# Side-chain swaps in a nanobody modelled against FlhE

Target, the flagellar protein FlhE from Salinicola (possibly a single domain): MSLALTLCATLGTSEAVAAAAGSWVGALPRQVVVASQRALSSDQVMPPAHLGQASVTRVSWRFDVEGPVQGLEAKLCQAELCVALDTTHGSTRRFAGRDAAQPLRFEFRLRPRSGTRAVISHGQIMVDFARGAPLTGGKKAK

Starting nanobody: DVQLVESGGGLVQPGGSLRLSCAASESSLGHYLMAWYRQGPGEQRELVAVIWIRGTTGYADSVKGRFTISRDNAKNMVYLLMSNLRPEDTAVYYCNRGTPTPWGQGTQVTVSS

This is the structural model for those sequences.
Amino acid sequence: MSLALTLCATLGTSEAVAAAAGSWVGALPRQVVVASQRALSSDQVMPPAHLGQASVTRVSWRFDVEGPVQGLEAKLCQAELCVALDTTHGSTRRFAGRDAAQPLRFEFRLRPRSGTRAVISHGQIMVDFARGAPLTGGKKAK
Amino acid sequence: DVQLVESGGGLVQPGGSLRLSCAASESSLGHYLMAWYRQGPGEQRELVAVIWIRGTTGYADSVKGRFTISRDNAKNMVYLLMSNLRPEDTAVYYCNRGTPTPWGQGTQVTVSS
């Protein structure tokens, strides 16, 4: 897993204001996932207080699994947007432009044919964000 | 409840070095990522460095190449080695284990200009 904090640099304008970049990290307690036809949500991974206005640039995740991996479906969600996770660690830009001060959660589902339970441990995320710059990306402002 | 206690701050001239320490009241820090944040006067708390459970590290661009996070799980300690300090590094520094609480009192670092 690679953690990258990116300096946003622009060319083409003299004395352009560089976008401020930052990150926050969060962890989740150990969680048991019982086989079910329904997905189960984790607790919210909460940003630190007083993050201010900030827009996501990238989200990175990691978790360990004790038990069947092949039947485990995982998503990373912020409010109504969920991104399917193919691996137990990685990163995604699918949340880019969204409010970085909002919590995230995992959703897990263990298919009944794959086993009876799995244990998710060491759940971790990192949210990279920009502040002090105009927000760009997929969310329409006006 | 776990308590986190930061230490090692102080007054230092620009270009100087300091080593911050973070002690936890419980012996289980090895099960958590650990992070250093800082908060300057009137500013938002910002992530400075992170060390993941398996030892991979990450740094804010403003400190990359100058700061080094490390951990000693046997001693239940996390460290931040700060080199080539600048006035803008002046802040209260906090360690955190990736949860909303706890936060310690922090340790003040002041880099005189």
């Amino acid at each position: 897993m690679s953690l990258a904090l990116t300096l946003c640099a622009t060319l083409g304008t003299s004395e352009a204001v560089a976008a401020a970049a930052g990150s926050w990290v969060g962890a989740l307690p150990r969680q048991v996932v019982v086989a079910s036809q329904r997905a189960l949500s984790s607790d919210q991974v909460m940003p630190p207080a007083h993050l201010g206005q900030a827009s996501v640039t990238r989200v990175s995740w990691r978790f360990d699994v004790e038990g069947p991996v092949q039947g485990l479906e995982a998503k990373l969600c912020q409010a109504e947007l969920c991104v399917a996770l193919d691996t137990t660690h990685g990163s995604t830009r699918r949340f880019a432009g969204r409010d970085a001060a909002q919590p995230l959660r995992f959703e897990f589902r263990l298919r009944p044919r794959s086993g009876t339970r799995a244990v998710i441990s060491h759940g971790q995320i990192m949210v990279d964000f920009a502040r002090g710059a105009p927000l760009t990306g997929g969310k329409k402002a006006k | 409840d776990v308590q986190l206690v930061e230490s090692g701050g102080g007054l230092v001239q620009p270009g100087g070095s300091l080593r911050l320490s973070c002690a936890a009241s419980e012996s289980s820090l090895g099960h958590y990522l650990m992070a250093w944040y800082r908060q300057g006067p009137g500013e938002q708390r910002e992530l400075v460095a992170v060390i993941w459970i398996r030892g991979t590290t990450g740094y804010a661009d403003s400190v990359k190449g100058r700061f080094t996070i490390s951990r000693d799980n046997a001693k239940n300690m996390v460290y931040l080695l700060m080199s080539n300090l600048r006035p803008e590094d002046t802040a209260v520094y906090y360690c955190n284990r990736g949860t909303p609480t706890p936060w310690g009192q922090g340790t003040q670092v002041t880099v005189s200009s």

The site consists mainly of target strand residues in the stretches S23–A27, R58–R62 and Q124–R131, with loop residues including H50 and H122. Numbering is sequential along each chain and follows no antibody scheme. All structures are models, and each verdict on binding comes from calculation, not measurement. The starting nanobody, which has no reliable placement on the target, is the first working design.

## R54S

Binder R54, in CDR2, has no assignable contacts before its swap to serine. Computed binding goes up, and S54 is carried forward. The serine only grazes target R62, so the benefit may come from removing a bulky positive side chain near another arginine.

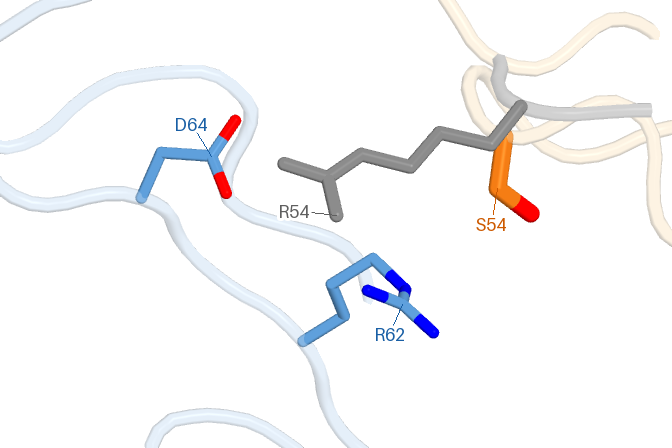
R54S beside target R62 and D64, with the old side chain gray, the new one orange and target residues blue. The close-ups each come from a single predicted structure, whose polar contacts are dashed; the text goes by what most predictions agree on, which may be fewer bonds.

## L33V

Binder L33, in CDR1, rests against target V25, A27 and Q124. With valine there, the design is far inferior by the score and has no dependable pose. Valine is also nonpolar, but it is shorter and branches next to the backbone, so it probably cannot fill the same space.

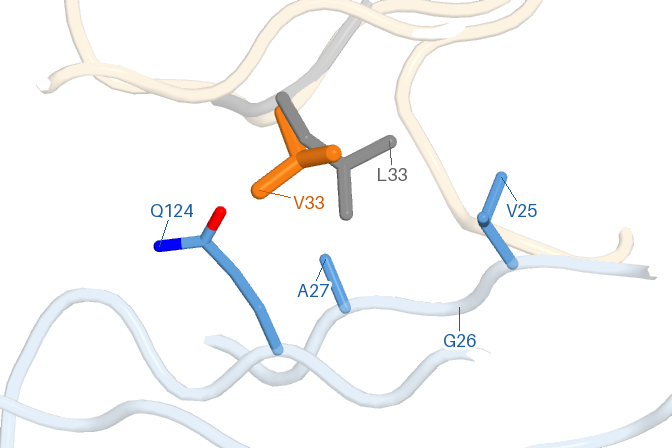
L33V overlaid on the earlier pose, with target V25, G26, A27 and Q124.

## G58R

Binder G58, in CDR2, makes no consistent contact. Swapping it for arginine sends computed binding sharply up, and R58 joins the working design.

The new side chain lies against target M126, plausibly using its hydrocarbon stem to cover the methionine. Hydrogen bonds appear from binder H31 to target H122 and from the binder I53 backbone to target Q124, while binder P100 leaves target M46.

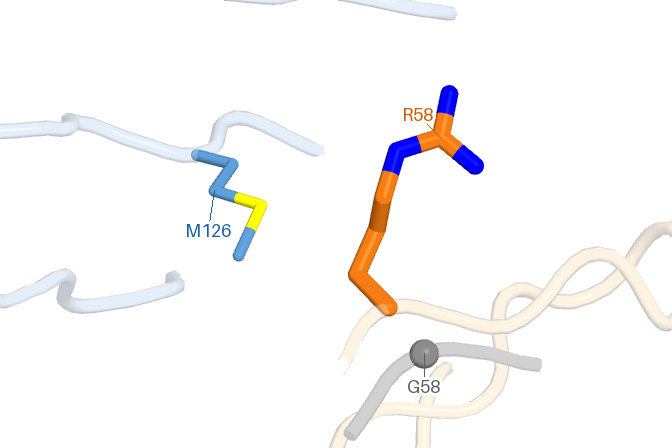
G58R with target M126.

## L33R

Arginine replaces the binder leucine that touches target V25, A27 and Q124. The modelled interaction gets much weaker, and the nanobody can no longer be placed reliably. A long, charged group probably suits this largely nonpolar patch poorly. L33 stays.

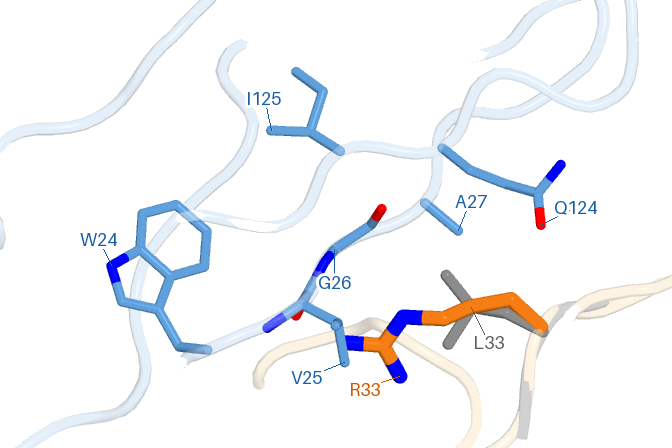
L33R overlaid on the earlier pose, with target W24–A27, Q124 and I125.

## G98K

Binder G98, in CDR3, forms a backbone-to-backbone hydrogen bond with target A27. Lysine here makes the design far inferior by the score, with no trustworthy pose. The close approach of the two backbones may leave no room for a side chain.

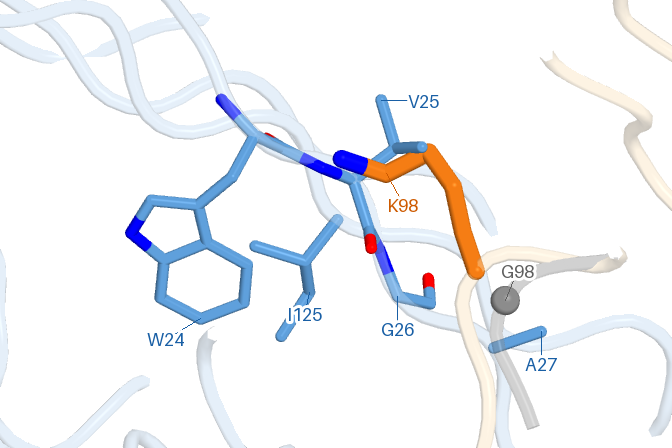
G98K overlaid on the earlier pose, with target W24–A27 and I125.

## I53P and G98Q

Binder I53, in CDR2, contacts target H122 and Q124 and hydrogen-bonds to Q124 through its backbone. It becomes proline, while binder G98, the partner of target A27, becomes glutamine. Computed binding drops steeply and no clear pose emerges. Proline lacks a backbone NH and glutamine adds bulk, but their effects cannot be separated.

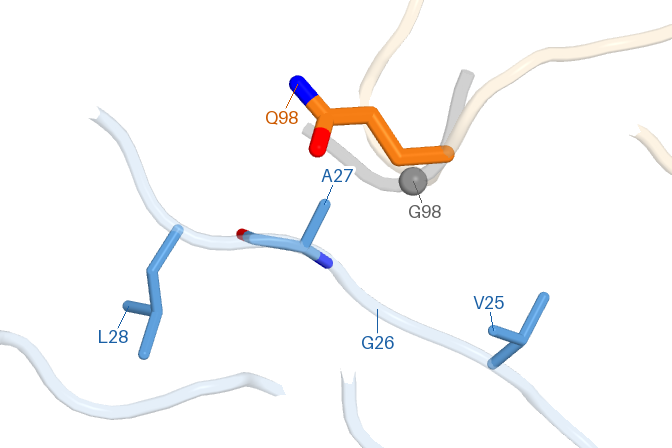
G98Q with target V25–L28.

## G98S

Serine adds a small side chain where the binder G98 backbone bonds to target A27. The modelled interaction becomes far weaker and the placement uncertain. Since even this addition fails, the position may need glycine's minimal size or its unusual backbone freedom.

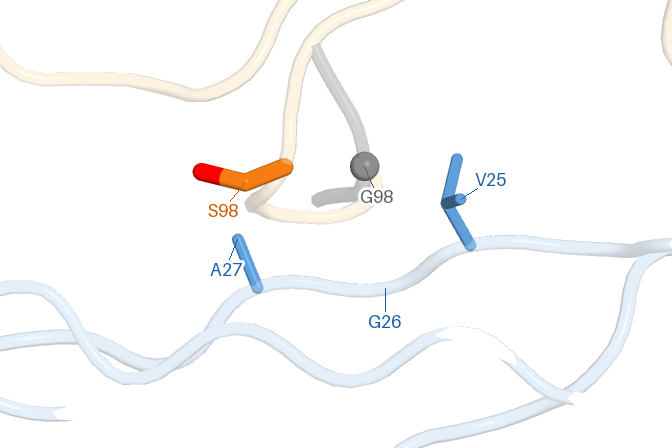
G98S overlaid on the earlier pose, with target V25, G26 and A27.

## L33K

This swap puts lysine in place of binder L33, against target V25, A27 and Q124. By the score the design is much inferior, and its pose is unresolved. Together with the valine and arginine results, this suggests that both leucine's shape and its nonpolar character matter.

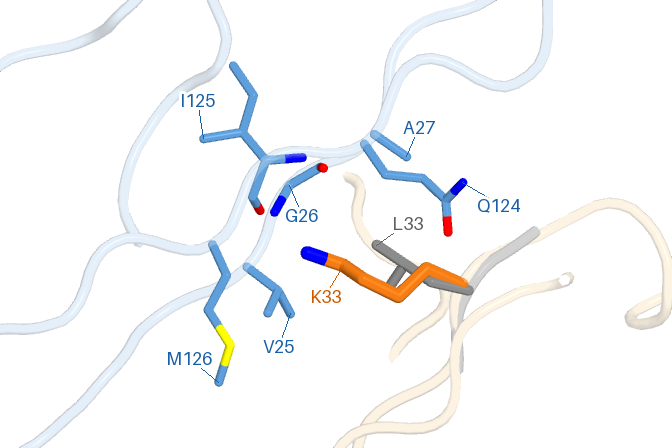
L33K overlaid on the earlier pose, with target V25–A27 and Q124–M126.

## I53N and G98H

Asparagine replaces binder I53, which meets target H122 and Q124, and histidine replaces binder G98, which bonds to target A27. Computed binding goes far down, leaving no credible pose. Losing the glycine could be enough to explain this, so little can be said about asparagine.

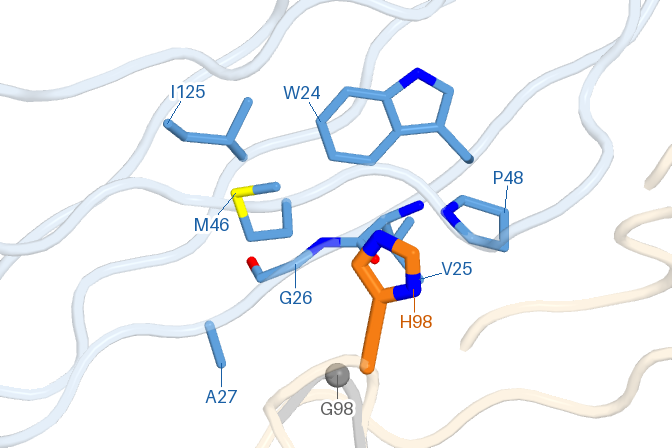
G98H overlaid on the earlier pose, with target W24–A27, M46, P48 and I125.

## I53Q

Binder I53, the neighbor of target H122 and Q124, alone changes to glutamine. The modelled interaction weakens greatly.

The nanobody shifts, and Q53 settles against target R62. Binder H31 and Y32 gain packing contacts, but the hydrogen bonds from binder H31 to target H122 and from binder Y37 to the target V25 backbone disappear, as does the contact of binder L33 with target A27. A longer, flexible side chain seems unable to hold the original alignment.

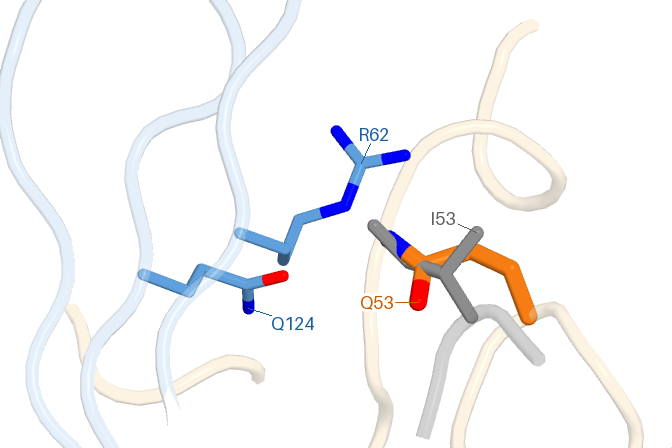
I53Q with target R62 and Q124, the old binder overlaid on the new pose.

## G98L

Leucine is placed at binder G98, whose backbone pairs with target A27. The design is markedly inferior by the score and lacks a reliable pose. Nonpolar bulk fares like the charged and polar replacements, which points to space or backbone geometry as the constraint.

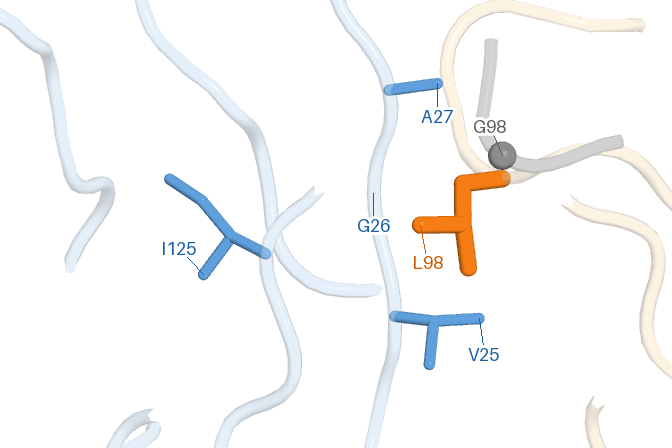
G98L overlaid on the earlier pose, with target V25–A27 and I125.

## R97K

Binder R97, in CDR3, only brushes target A27. On swapping it for lysine, computed binding goes down, so R97 is retained.

K97 makes the same marginal contact, yet the pose moves. Binder H31 and Y32 lean on target H122 and the H31 backbone bonds to target Q124, while the original H31 and Y37 hydrogen bonds are lost. Position 97's own contacts do not explain the change.

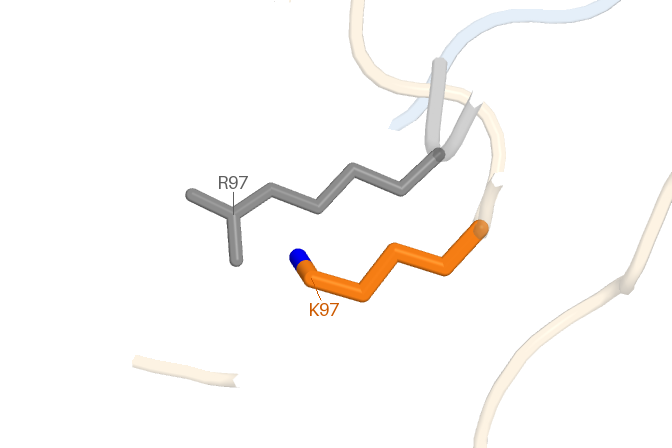
R97K, with no target residue near enough to be drawn.

## V50L

Binder V50, in CDR2, sits against target V25 and M126. Enlarging it to leucine makes the modelled interaction much weaker.

In a displaced pose, L50 keeps only the M126 contact. The binder H31 and L33 backbones find new hydrogen bonds, but L33 loses its packing against target A27 and Q124. The extra carbon probably overfills a snug space.

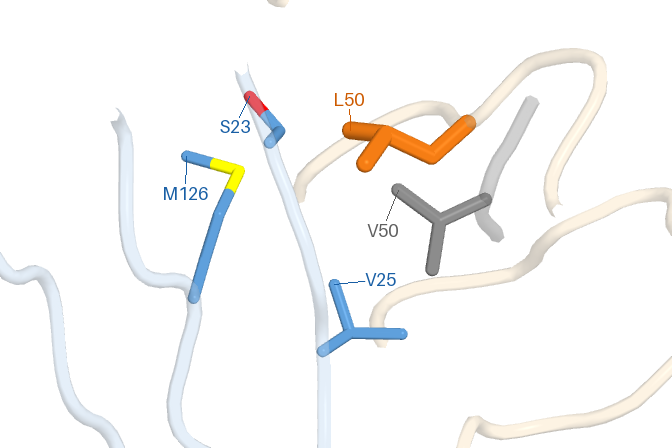
V50L with target S23, V25 and M126.

## I53R

Arginine takes the place of binder I53 and its contacts with target H122 and Q124. This design is inferior by the score, and isoleucine remains.

The pose shifts, with R53 forming a salt bridge to target D64 but also approaching the positive target R62. Binder L33 loses target A27, and binder L47 loses target V25. As with glutamine, a long side chain appears to draw the loop away from its original partners.

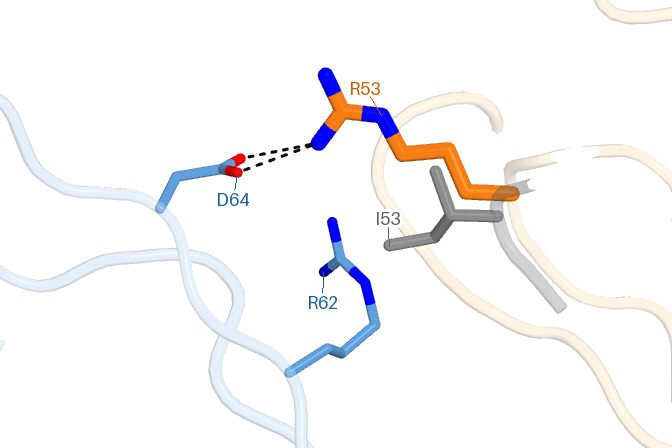
I53R with target R62 and D64, the old binder overlaid on the new pose.

## I53T and T56D

Binder I53, in contact with target H122 and Q124, becomes threonine. Binder T56, a CDR2 residue without a persistent contact, becomes aspartate. Computed binding rises substantially, and both swaps enter the working design.

T53 preserves isoleucine's contacts, including the backbone hydrogen bond, and adds another hydrogen bond to target Q124. Threonine branches as isoleucine does but carries a hydroxyl, which may explain the fit. D56 makes only faint contact with target R62, though their opposite charges could help. Binder W52 now lies against target S60 and R62, and binder S54 against R62. Neither swap can be credited separately.

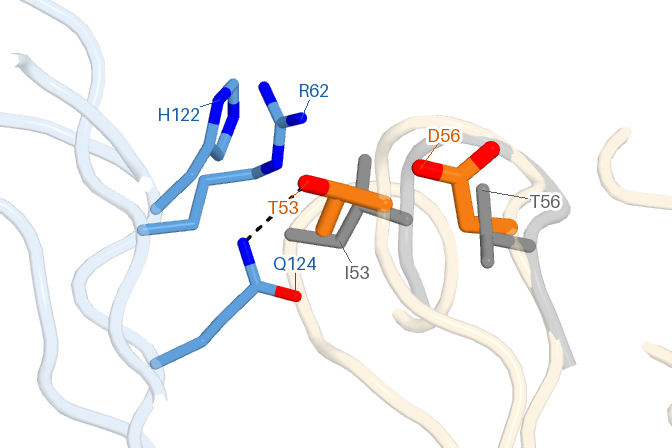
I53T and T56D with target R62, H122 and Q124.

## G98W

Tryptophan replaces binder G98 at its backbone bond to target A27. The modelled interaction is far weaker, with no settled pose, so glycine stays. The large ring presumably meets the same constraint as the smaller replacements.

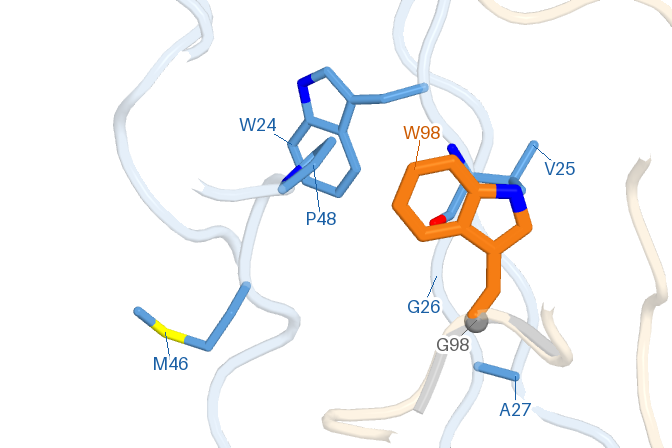
G98W overlaid on the earlier pose, with target W24–A27, M46 and P48.

## The resulting design

The best design carries I53T, R54S, T56D and G58R. It is far superior to the start by the score, and its interface is predicted with confidence.

Its sequence: DVQLVESGGGLVQPGGSLRLSCAASESSLGHYLMAWYRQGPGEQRELVAVIWTSGDTRYADSVKGRFTISRDNAKNMVYLLMSNLRPEDTAVYYCNRGTPTPWGQGTQVTVSS

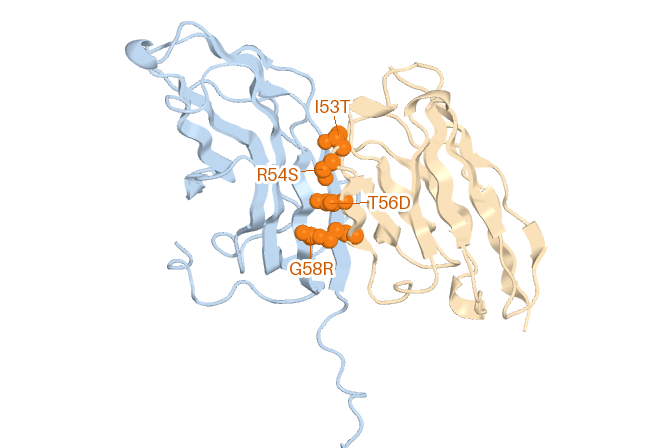
The whole final complex, with the target pale blue, the binder pale orange and side chains that differ from the start as orange spheres.

## What the predictions favor

The models favor closely fitted nonpolar side chains over target V25 and M126: leucine at binder 33 and valine at binder 50. Binder L47 adds contacts with target S23 and V25, and binder W52 spans target S60, R62, Q124 and M126, though neither is varied here. Arginine at binder 58 is preferred to glycine and covers M126, despite lying near the target's own R58.

Hydrogen bonds surround this core. Binder G98 pairs with the target A27 backbone, binder Y37 with the target V25 backbone, binder H31 with target H122, and binder Q44 with target R131 and the target H50 backbone. Beside target Q124, a compact, branched residue appears to suit binder 53, with threonine doing best in combination with aspartate at 56. Serine is favored at binder 54, near target R62.

The predictions argue against replacing binder G98, shortening or charging L33, enlarging V50, and placing long side chains at 53 or arginine at 54. Even chemically conservative swaps such as R97K can lower computed binding, and new contacts do not compensate in any design where the pose slips.